# Recognition of the heme-degrading monooxygenase HmoA by a nanobody

Target, HmoA: MFVQLRKMTVKEGFADKVIERFSAEGIIEKQEGLIDVTVLEKNVRRGDEEVVVMIRWESEDHWKQWEKSDAHIAGHKANKGKPKPDYLISTEVSMYHVRAVKQGTYNQ

Starting nanobody, numbered sequentially along the chain: EVQLLESGGGLVQPGGSLRLSCAASLFTLSDVFSSWVRQAPGKGPEWVSGIGASGGNTFYADSVKGRFTISRDNSKNTLYLQMNSLRAEDTAVYYCAKDDGFDFDGDFFYRGQGTLVTVSS

Modelled complex:
């Protein structure tokens, strides 16, 4: 199992804008080997806000097939360098291999 | 702040060559999909080329295949576009762009200020 984490730091008041964007229906969830996309909001009261998008793949190879896929490349061709949004402070992308999963057992 | 700085543009004759550079700061180019996009005077933007985060997948618009080569130097965090056999229709402002690999709908897409390439006799 292979995981991409995408951490976005935004100006106060703009986390919902990012959440709405990544919660909308897209084409990535239709791809072979995509397990799910989880949108997380950091629990803060004030100041800069943070959203993490966690994309789970069955394998690294499934992620590589998505990256080179016609659907993914068509997105880049269409996207043509949209301006940086003023509310976005930073984006950090990291890739992880899942080494262990421990299941909850309370209901078993 | 994430920054992209394009350079290497200029005036060149048809059939000539230029190498464009894009220096990235505050993010790692090998973590993301990166692209070159161009905009000719009075026209909409055109995607030119891309390179994948997975280290070696390169992609080209049909209009530049065989003439342009995209590359990345990870030690310098720099993206390149080698442009050979230049034509008048290649005249444009060229932008490099960070394109975060998830983003058919995700679209936090960044570009620099651009570098002008003029192909003229």
């Amino acid at each position: 199992m292979f995981v991409q984490l995408r951490k976005m730091t935004v100006k106060e008041g703009f986390a919902d804008k990012v959440i709405e964007r990544f919660s909308a229906e897209g084409i990535i969830e239709k791809q072979e080997g995509l397990i799910d996309v989880t949108v997380l909001e950091k629990n803060v009261r004030r100041g800069d806000e943070e959203v993490v998008v966690m994309i789970r793949w069955e394998s690294e190879d499934h992620w590589k097939q998505w990256e080179k896929s016609d659907a993914h490349i068509a997105g880049h061709k269409a996207n043509k360098g949209k301006p940086k949004p003023d509310y976005l402070i930073s984006t950090e992308v990291s890739m992880y291999h899942v080494r262990a999963v421990k299941q909850g057992t309370y209901n078993q | 702040e994430v920054q992209l700085l394009e350079s290497g543009g200029g005036l060149v004759q048809p059939g000539g060559s230029l190498r464009l550079s894009c220096a990235a700061s505050l993010f790692t180019l090998s973590d993301v999909f990166s692209s070159w996009v161009r905009q000719a005077p009075g026209k909409g933007p055109e995607w030119v080329s891309g390179i994948g985060a997975s280290g070696g997948n390169t992609f080209y618009a049909d209009s530049v295949k065989g003439r342009f080569t995209i590359s990345r130097d990870n030690s310098k965090n720099t993206l390149y576009l080698q442009m050979n056999s230049l034509r008048a229709e290649d005249t444009a402002v060229y932008y490099c762009a960070k394109d975060d690999g998830f983003d058919f709908d995700g679209d936090f897409f960044y570009r620099g200020q651009g570098t002008l390439v003029t192909v003229s006799s």

Nothing here has been assayed: every structure and every effect on binding is a model's prediction.

## CDR1 and CDR2

The first variant substitutes D to F at position 31, in the binder's CDR1, and the modeled complex suggests that binding is about unchanged. The aspartate only grazes target V93 and M95, whereas the phenylalanine rests against V93. Binder F109 also gains a backbone hydrogen bond with target K82. These contacts bring no clear advantage, so the starting design remains the parent, the sequence on which the next variant is built.

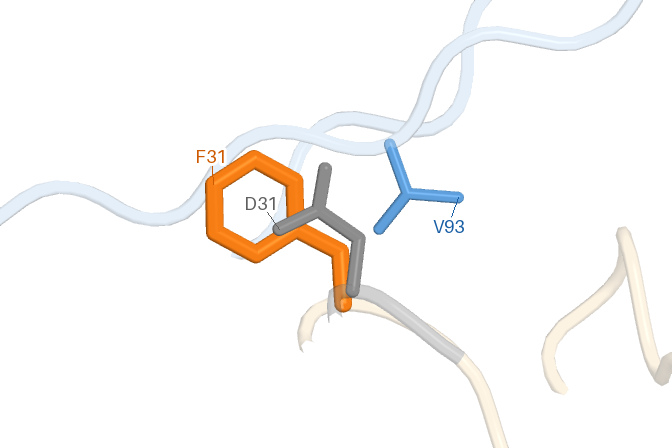
D to F at position 31 beside target V93, with the old side chain gray, the new one orange and the target blue. Throughout, dashed lines are the polar contacts of just the one model drawn; a bond that most other predictions lack is treated as absent in the text.

Substituting G to E at position 55, in CDR2, improves predicted affinity, and this variant becomes the parent. The glycine has no stable partner, while the glutamate lies against target K64 and forms a salt bridge with it. Charge pairing is a likely source of the gain, although the whole pose also shifts: binder D99, for example, leaves target H76 for a salt bridge with target R6.

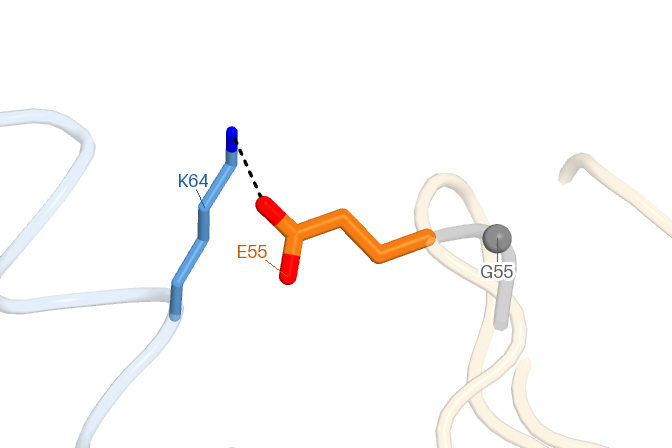
G to E at position 55, with target K64.

## The CDR3 loop

The variant with F to G at position 104 has lower predicted affinity than the parent. In the parent's pose, the ring sits among target F22, I28, V37, V53 and I55, a hydrophobic cluster well suited to an aromatic group. The glycine merely brushes target W66, A71, H72 and G75 as the binder repositions. Loss of buried nonpolar surface probably accounts for the decline.

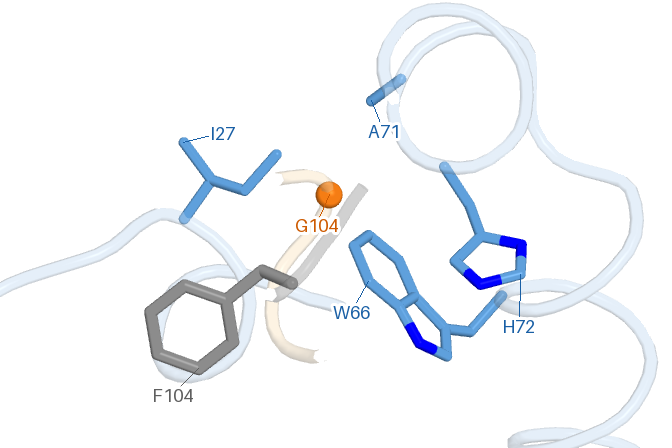
F to G at position 104 near target I27, W66, A71 and H72, with the old binder overlaid on the new pose.

Should F to I at position 109 be made, recognition of the target is expected to deteriorate. The phenylalanine lies along the target loop from K82 to P85. Isoleucine gives up that packing and makes a backbone hydrogen bond with K84, and in the altered pose binder F104 loses target I55. Hydrophobic character alone seems insufficient at position 109, and the parent is kept.

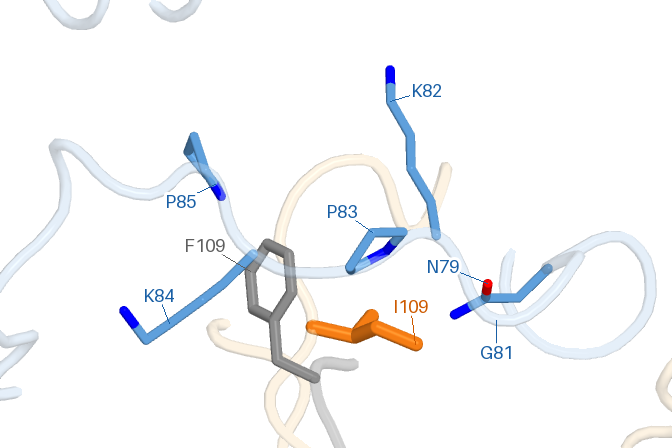
F to I at position 109, with target N79 and G81 through P85.

Modeling suggests that G to R at position 101 loosens binding. The glycine backbone hydrogen-bonds to target R6, whereas the arginine contacts target G75 and bonds to its backbone. The binder moves, and its E55 loses the salt bridge to target K64. A long cationic side chain may be hard to accommodate near R6 without disturbing distant contacts.

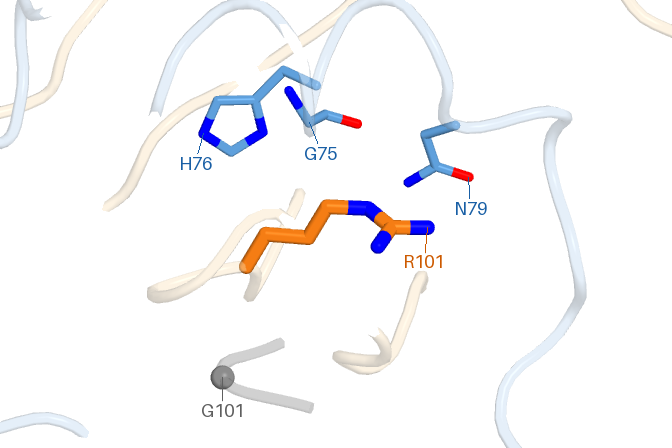
G to R at position 101 near target G75, H76 and N79, with the old binder overlaid on the new pose.

## The helical surface from W63 to H76

With G to T at position 52, in CDR2, computed affinity improves, and the substitution is carried forward alongside E55. Glycine scarcely reaches target E67, but threonine fits against both E67 and K68. Binder E55 also adds a salt bridge to target K68. The small side chain plausibly fills a gap and helps seat the loop on the helix.

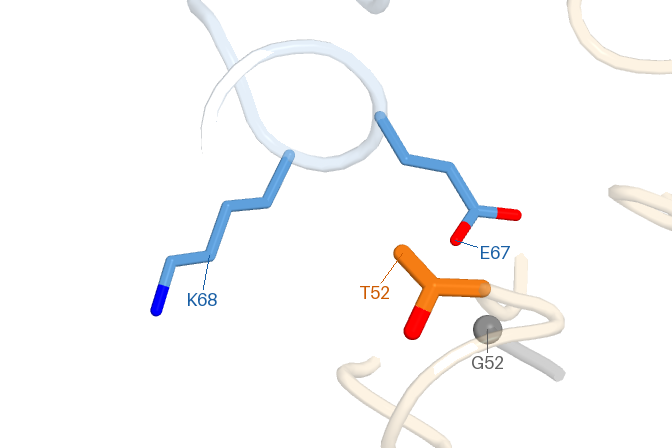
G to T at position 52, with target E67 and K68.

For A to L at position 53, predicted affinity is far lower than that of the new parent. Leucine keeps the backbone hydrogen bond to target E67 and adds packing against W63 and E67. However, salt bridges are lost between binder E55 and target K68, and between binder D107 and target K82. The extra bulk may buy local contact at the expense of the wider fit.

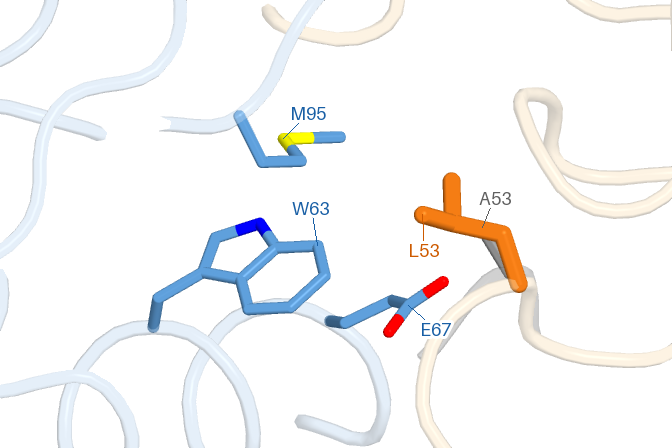
A to L at position 53, with target W63, E67 and M95.

If D to L at position 99 is introduced in CDR3, recognition is predicted to worsen. Both residues lie against target H76, and leucine also reaches N79. Elsewhere, binder F108 gains contact with target P85, while binder D107 loses its salt bridge to target K82. An acidic residue may simply suit this polar neighborhood better than a hydrocarbon does.

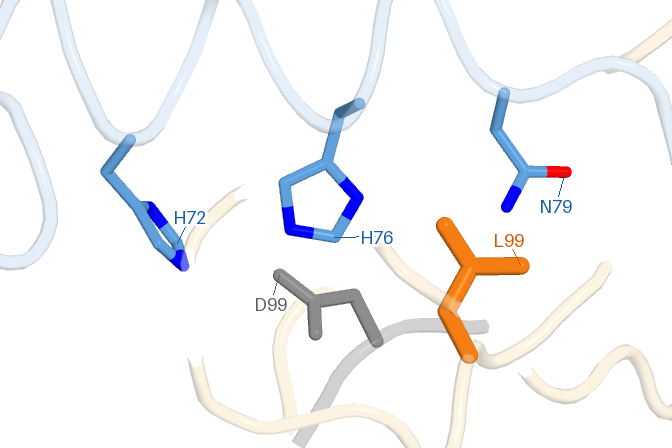
D to L at position 99, with target H72, H76 and N79.

The modeled complex indicates that the reversion E to G at position 55 greatly loosens binding. The glutamate's salt bridges to target K64 and K68 disappear, and glycine offers no lasting contact in return. With no other contacts changing, this variant supports the inference that an acid between the two lysines is valuable in itself. E55 stays.

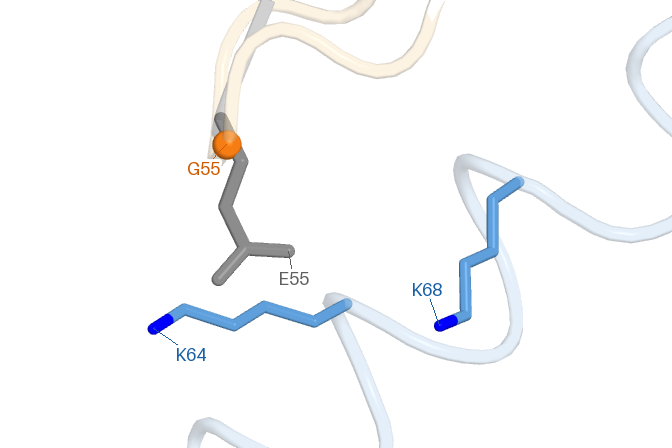
E to G at position 55, with target K64 and K68.

After T to K at position 52, predicted affinity is sharply diminished. Threonine nestles against target E67 and K68, but the lysine variant cannot be placed reliably on the target, so its contacts are unknown. A long, positive side chain might crowd the site or be repelled by target K64 and K68. The parent keeps T52.

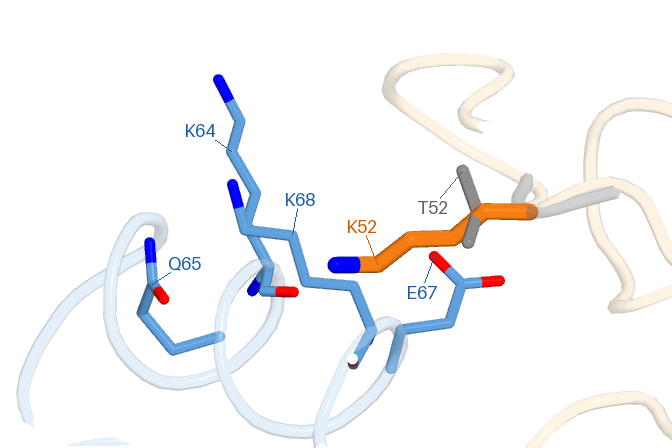
T to K at position 52, overlaid on the parent's pose, with target K64, Q65, E67 and K68.

## The strand around T91, V93 and M95

The variant carrying V to K at position 32, in CDR1, has lower computed affinity than the parent. Valine makes only glancing contact with target V93, and lysine is similarly peripheral to T91 and V93. These sparse contacts do not explain the loss.

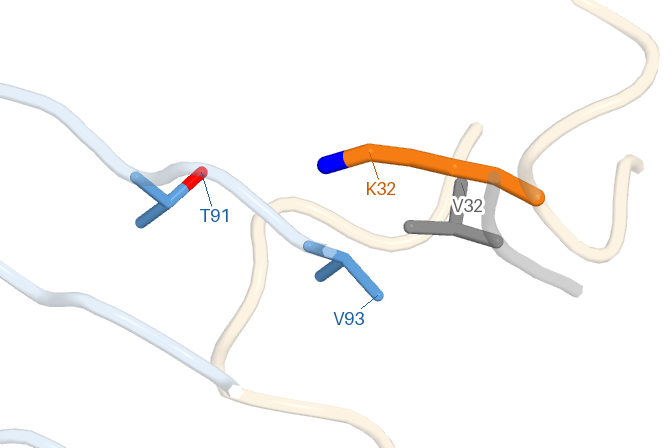
V to K at position 32, with target T91 and V93.

Should V to R at position 32 be made instead, recognition is expected to continue essentially unaltered. Unlike valine, arginine settles against target V93 and hydrogen-bonds to the backbone of T91. Those interactions may offset a cost of placing a long, charged residue here, which lysine leaves unpaid. The parent retains valine.

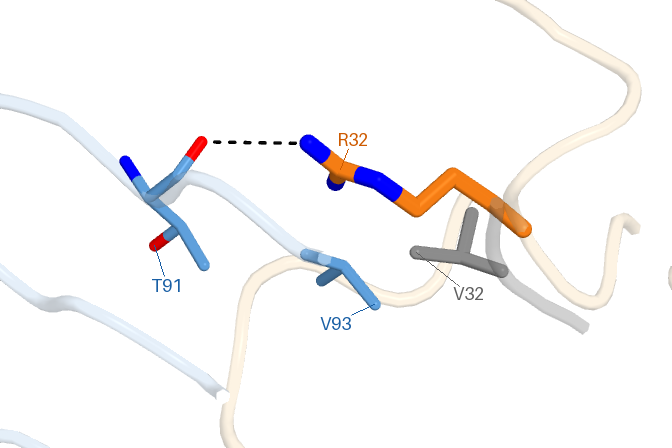
V to R at position 32, with target T91 and V93.

The model suggests that F to H at position 27, also in CDR1, makes little difference to binding. Either ring only skims target T91, so a more polar side chain presumably has little to gain or lose at this edge. The substitution is not carried forward.

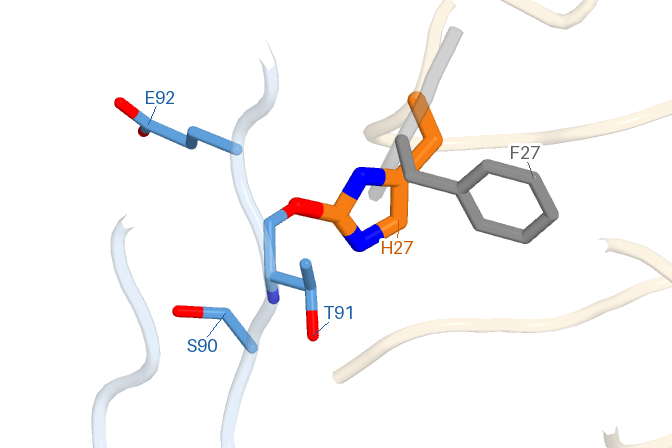
F to H at position 27, with target S90, T91 and E92.

With S to F at position 54, in CDR2, predicted affinity falls below the parent's. Serine touches target W63 and K64 and hydrogen-bonds to E67 through both backbone and side chain. Phenylalanine reaches target W63 and M95 but forfeits those bonds, and binder E55 loses its salt bridge to target K68. A compact hydrogen-bond donor appears more useful here than added nonpolar surface.

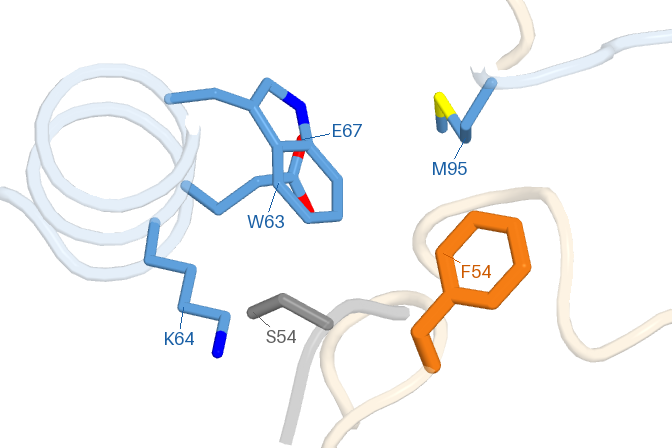
S to F at position 54, with target W63, K64, E67 and M95.

## The helices and the loop from N79 to P85

For F to D at position 109, in CDR3, predicted affinity is higher, and this variant becomes the parent. The phenylalanine, which by this stage lies against target H76 and N79, has a backbone hydrogen bond with K82. Aspartate preserves that bond and the H76 contact, and adds a hydrogen bond to H76.

Elsewhere, binder D100 gains contact with target L88, and binder D103 gains a salt bridge to target R6 and a hydrogen bond to target W63. Given the earlier decline with isoleucine, the benefit probably comes from a specific polar interaction and the accompanying adjustment of CDR3, more than from removing the ring.

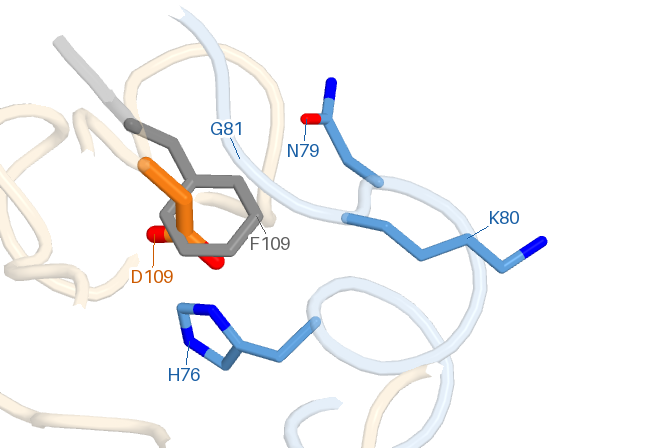
F to D at position 109, with target H76, N79, K80 and G81.

If A to Q at position 53 is made in this parent, recognition is predicted to deteriorate severely. Like leucine, glutamine retains the backbone bond to target E67 and adds contact with W63 and E67. Meanwhile, binder D100 loses target L88 and its hydrogen bond to T91, and binder F102 loses target M8. Since polar and nonpolar replacements both fare badly, size is the likely problem.

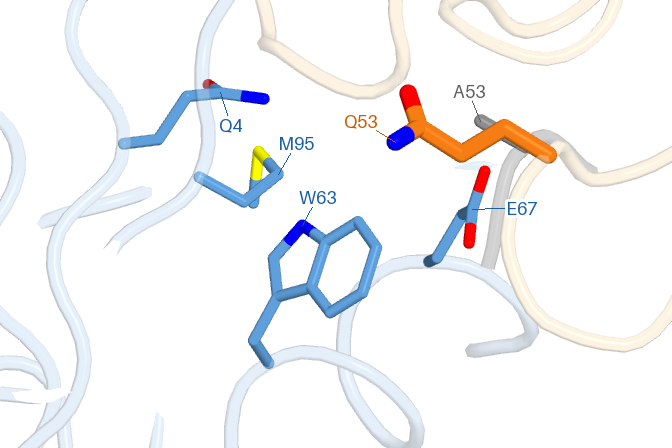
A to Q at position 53, with target Q4, W63, E67 and M95.

The modeled complex suggests that V in place of F at position 104 loosens binding. Valine contacts target I27 but does not fill the cluster of F22, I28, V37, V53 and I55 that holds the ring. Among other rearrangements, binder D103 loses its salt bridge to target R6. Together with the glycine variant, this implies that the site needs a large hydrophobic group.

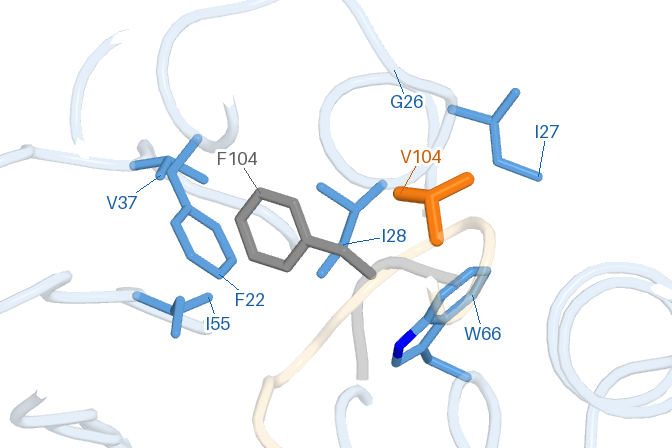
F to V at position 104, with target F22, I27, I28, V37, I55 and W66.

After F to D at position 33, in CDR1, computed affinity is greatly diminished. The phenylalanine covers target H72, I73 and H76 on one face of a helix. No dependable pose emerges for the aspartate variant, but a small, charged group would plausibly be a poor replacement against an isoleucine and two histidine rings.

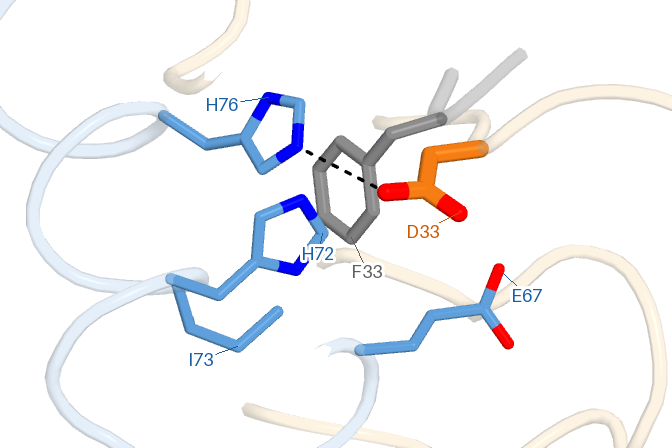
F to D at position 33, with target E67, H72, I73 and H76.

The variant with Y to Q at position 110, in CDR3, has lower predicted affinity, and the parent stands. Tyrosine spreads across target K82, K84, P85 and L88, whereas glutamine hardly reaches K84. Salt bridges are both gained and lost elsewhere. The broad ring probably matches the proline, leucine and aliphatic lysine stems better than a flexible amide can.

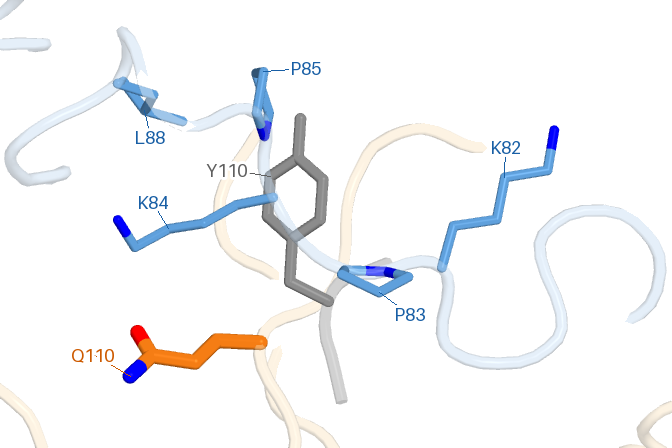
Y to Q at position 110, with target K82, P83, K84, P85 and L88.

## The interface as a whole

The highest-ranked design combines G to T at position 52, G to E at position 55 and F to D at position 109. It is predicted to bind far better than the starting nanobody, and its interface is modeled with confidence.

Final sequence: EVQLLESGGGLVQPGGSLRLSCAASLFTLSDVFSSWVRQAPGKGPEWVSGITASEGNTFYADSVKGRFTISRDNSKNTLYLQMNSLRAEDTAVYYCAKDDGFDFDGDFDYRGQGTLVTVSS

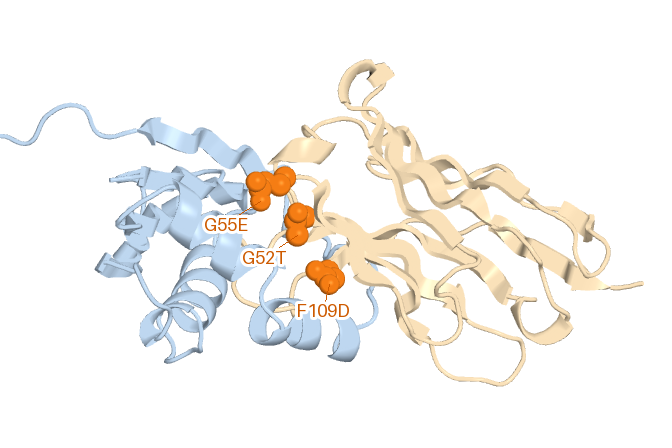
The final complex, with the target pale blue, the binder pale orange and the side chains that differ from the start as orange spheres.

Against HmoA, the predictions favor aromatic side chains at three binder positions: F104 in the hydrophobic cluster around target F22 and I55, F33 on the helix bearing target H72, I73 and H76, and Y110 on the loop around target P85. They favor acids at binder position 55, facing target K64 and K68, and at positions 99 and 109, beside target H76. Around target E67, they prefer the binder's compact T52, A53 and S54, and in CDR3 they prefer glycine to arginine at position 101.

They disfavor bulk at positions 53 and 54, lysine at 32 or 52, and smaller replacements for the three aromatic anchors. The substitutions tried at peripheral positions 27, 31 and 32 offer no predicted gain. Added local contact is not sufficient: each substitution has to be judged with the changes it brings across the rest of the interface.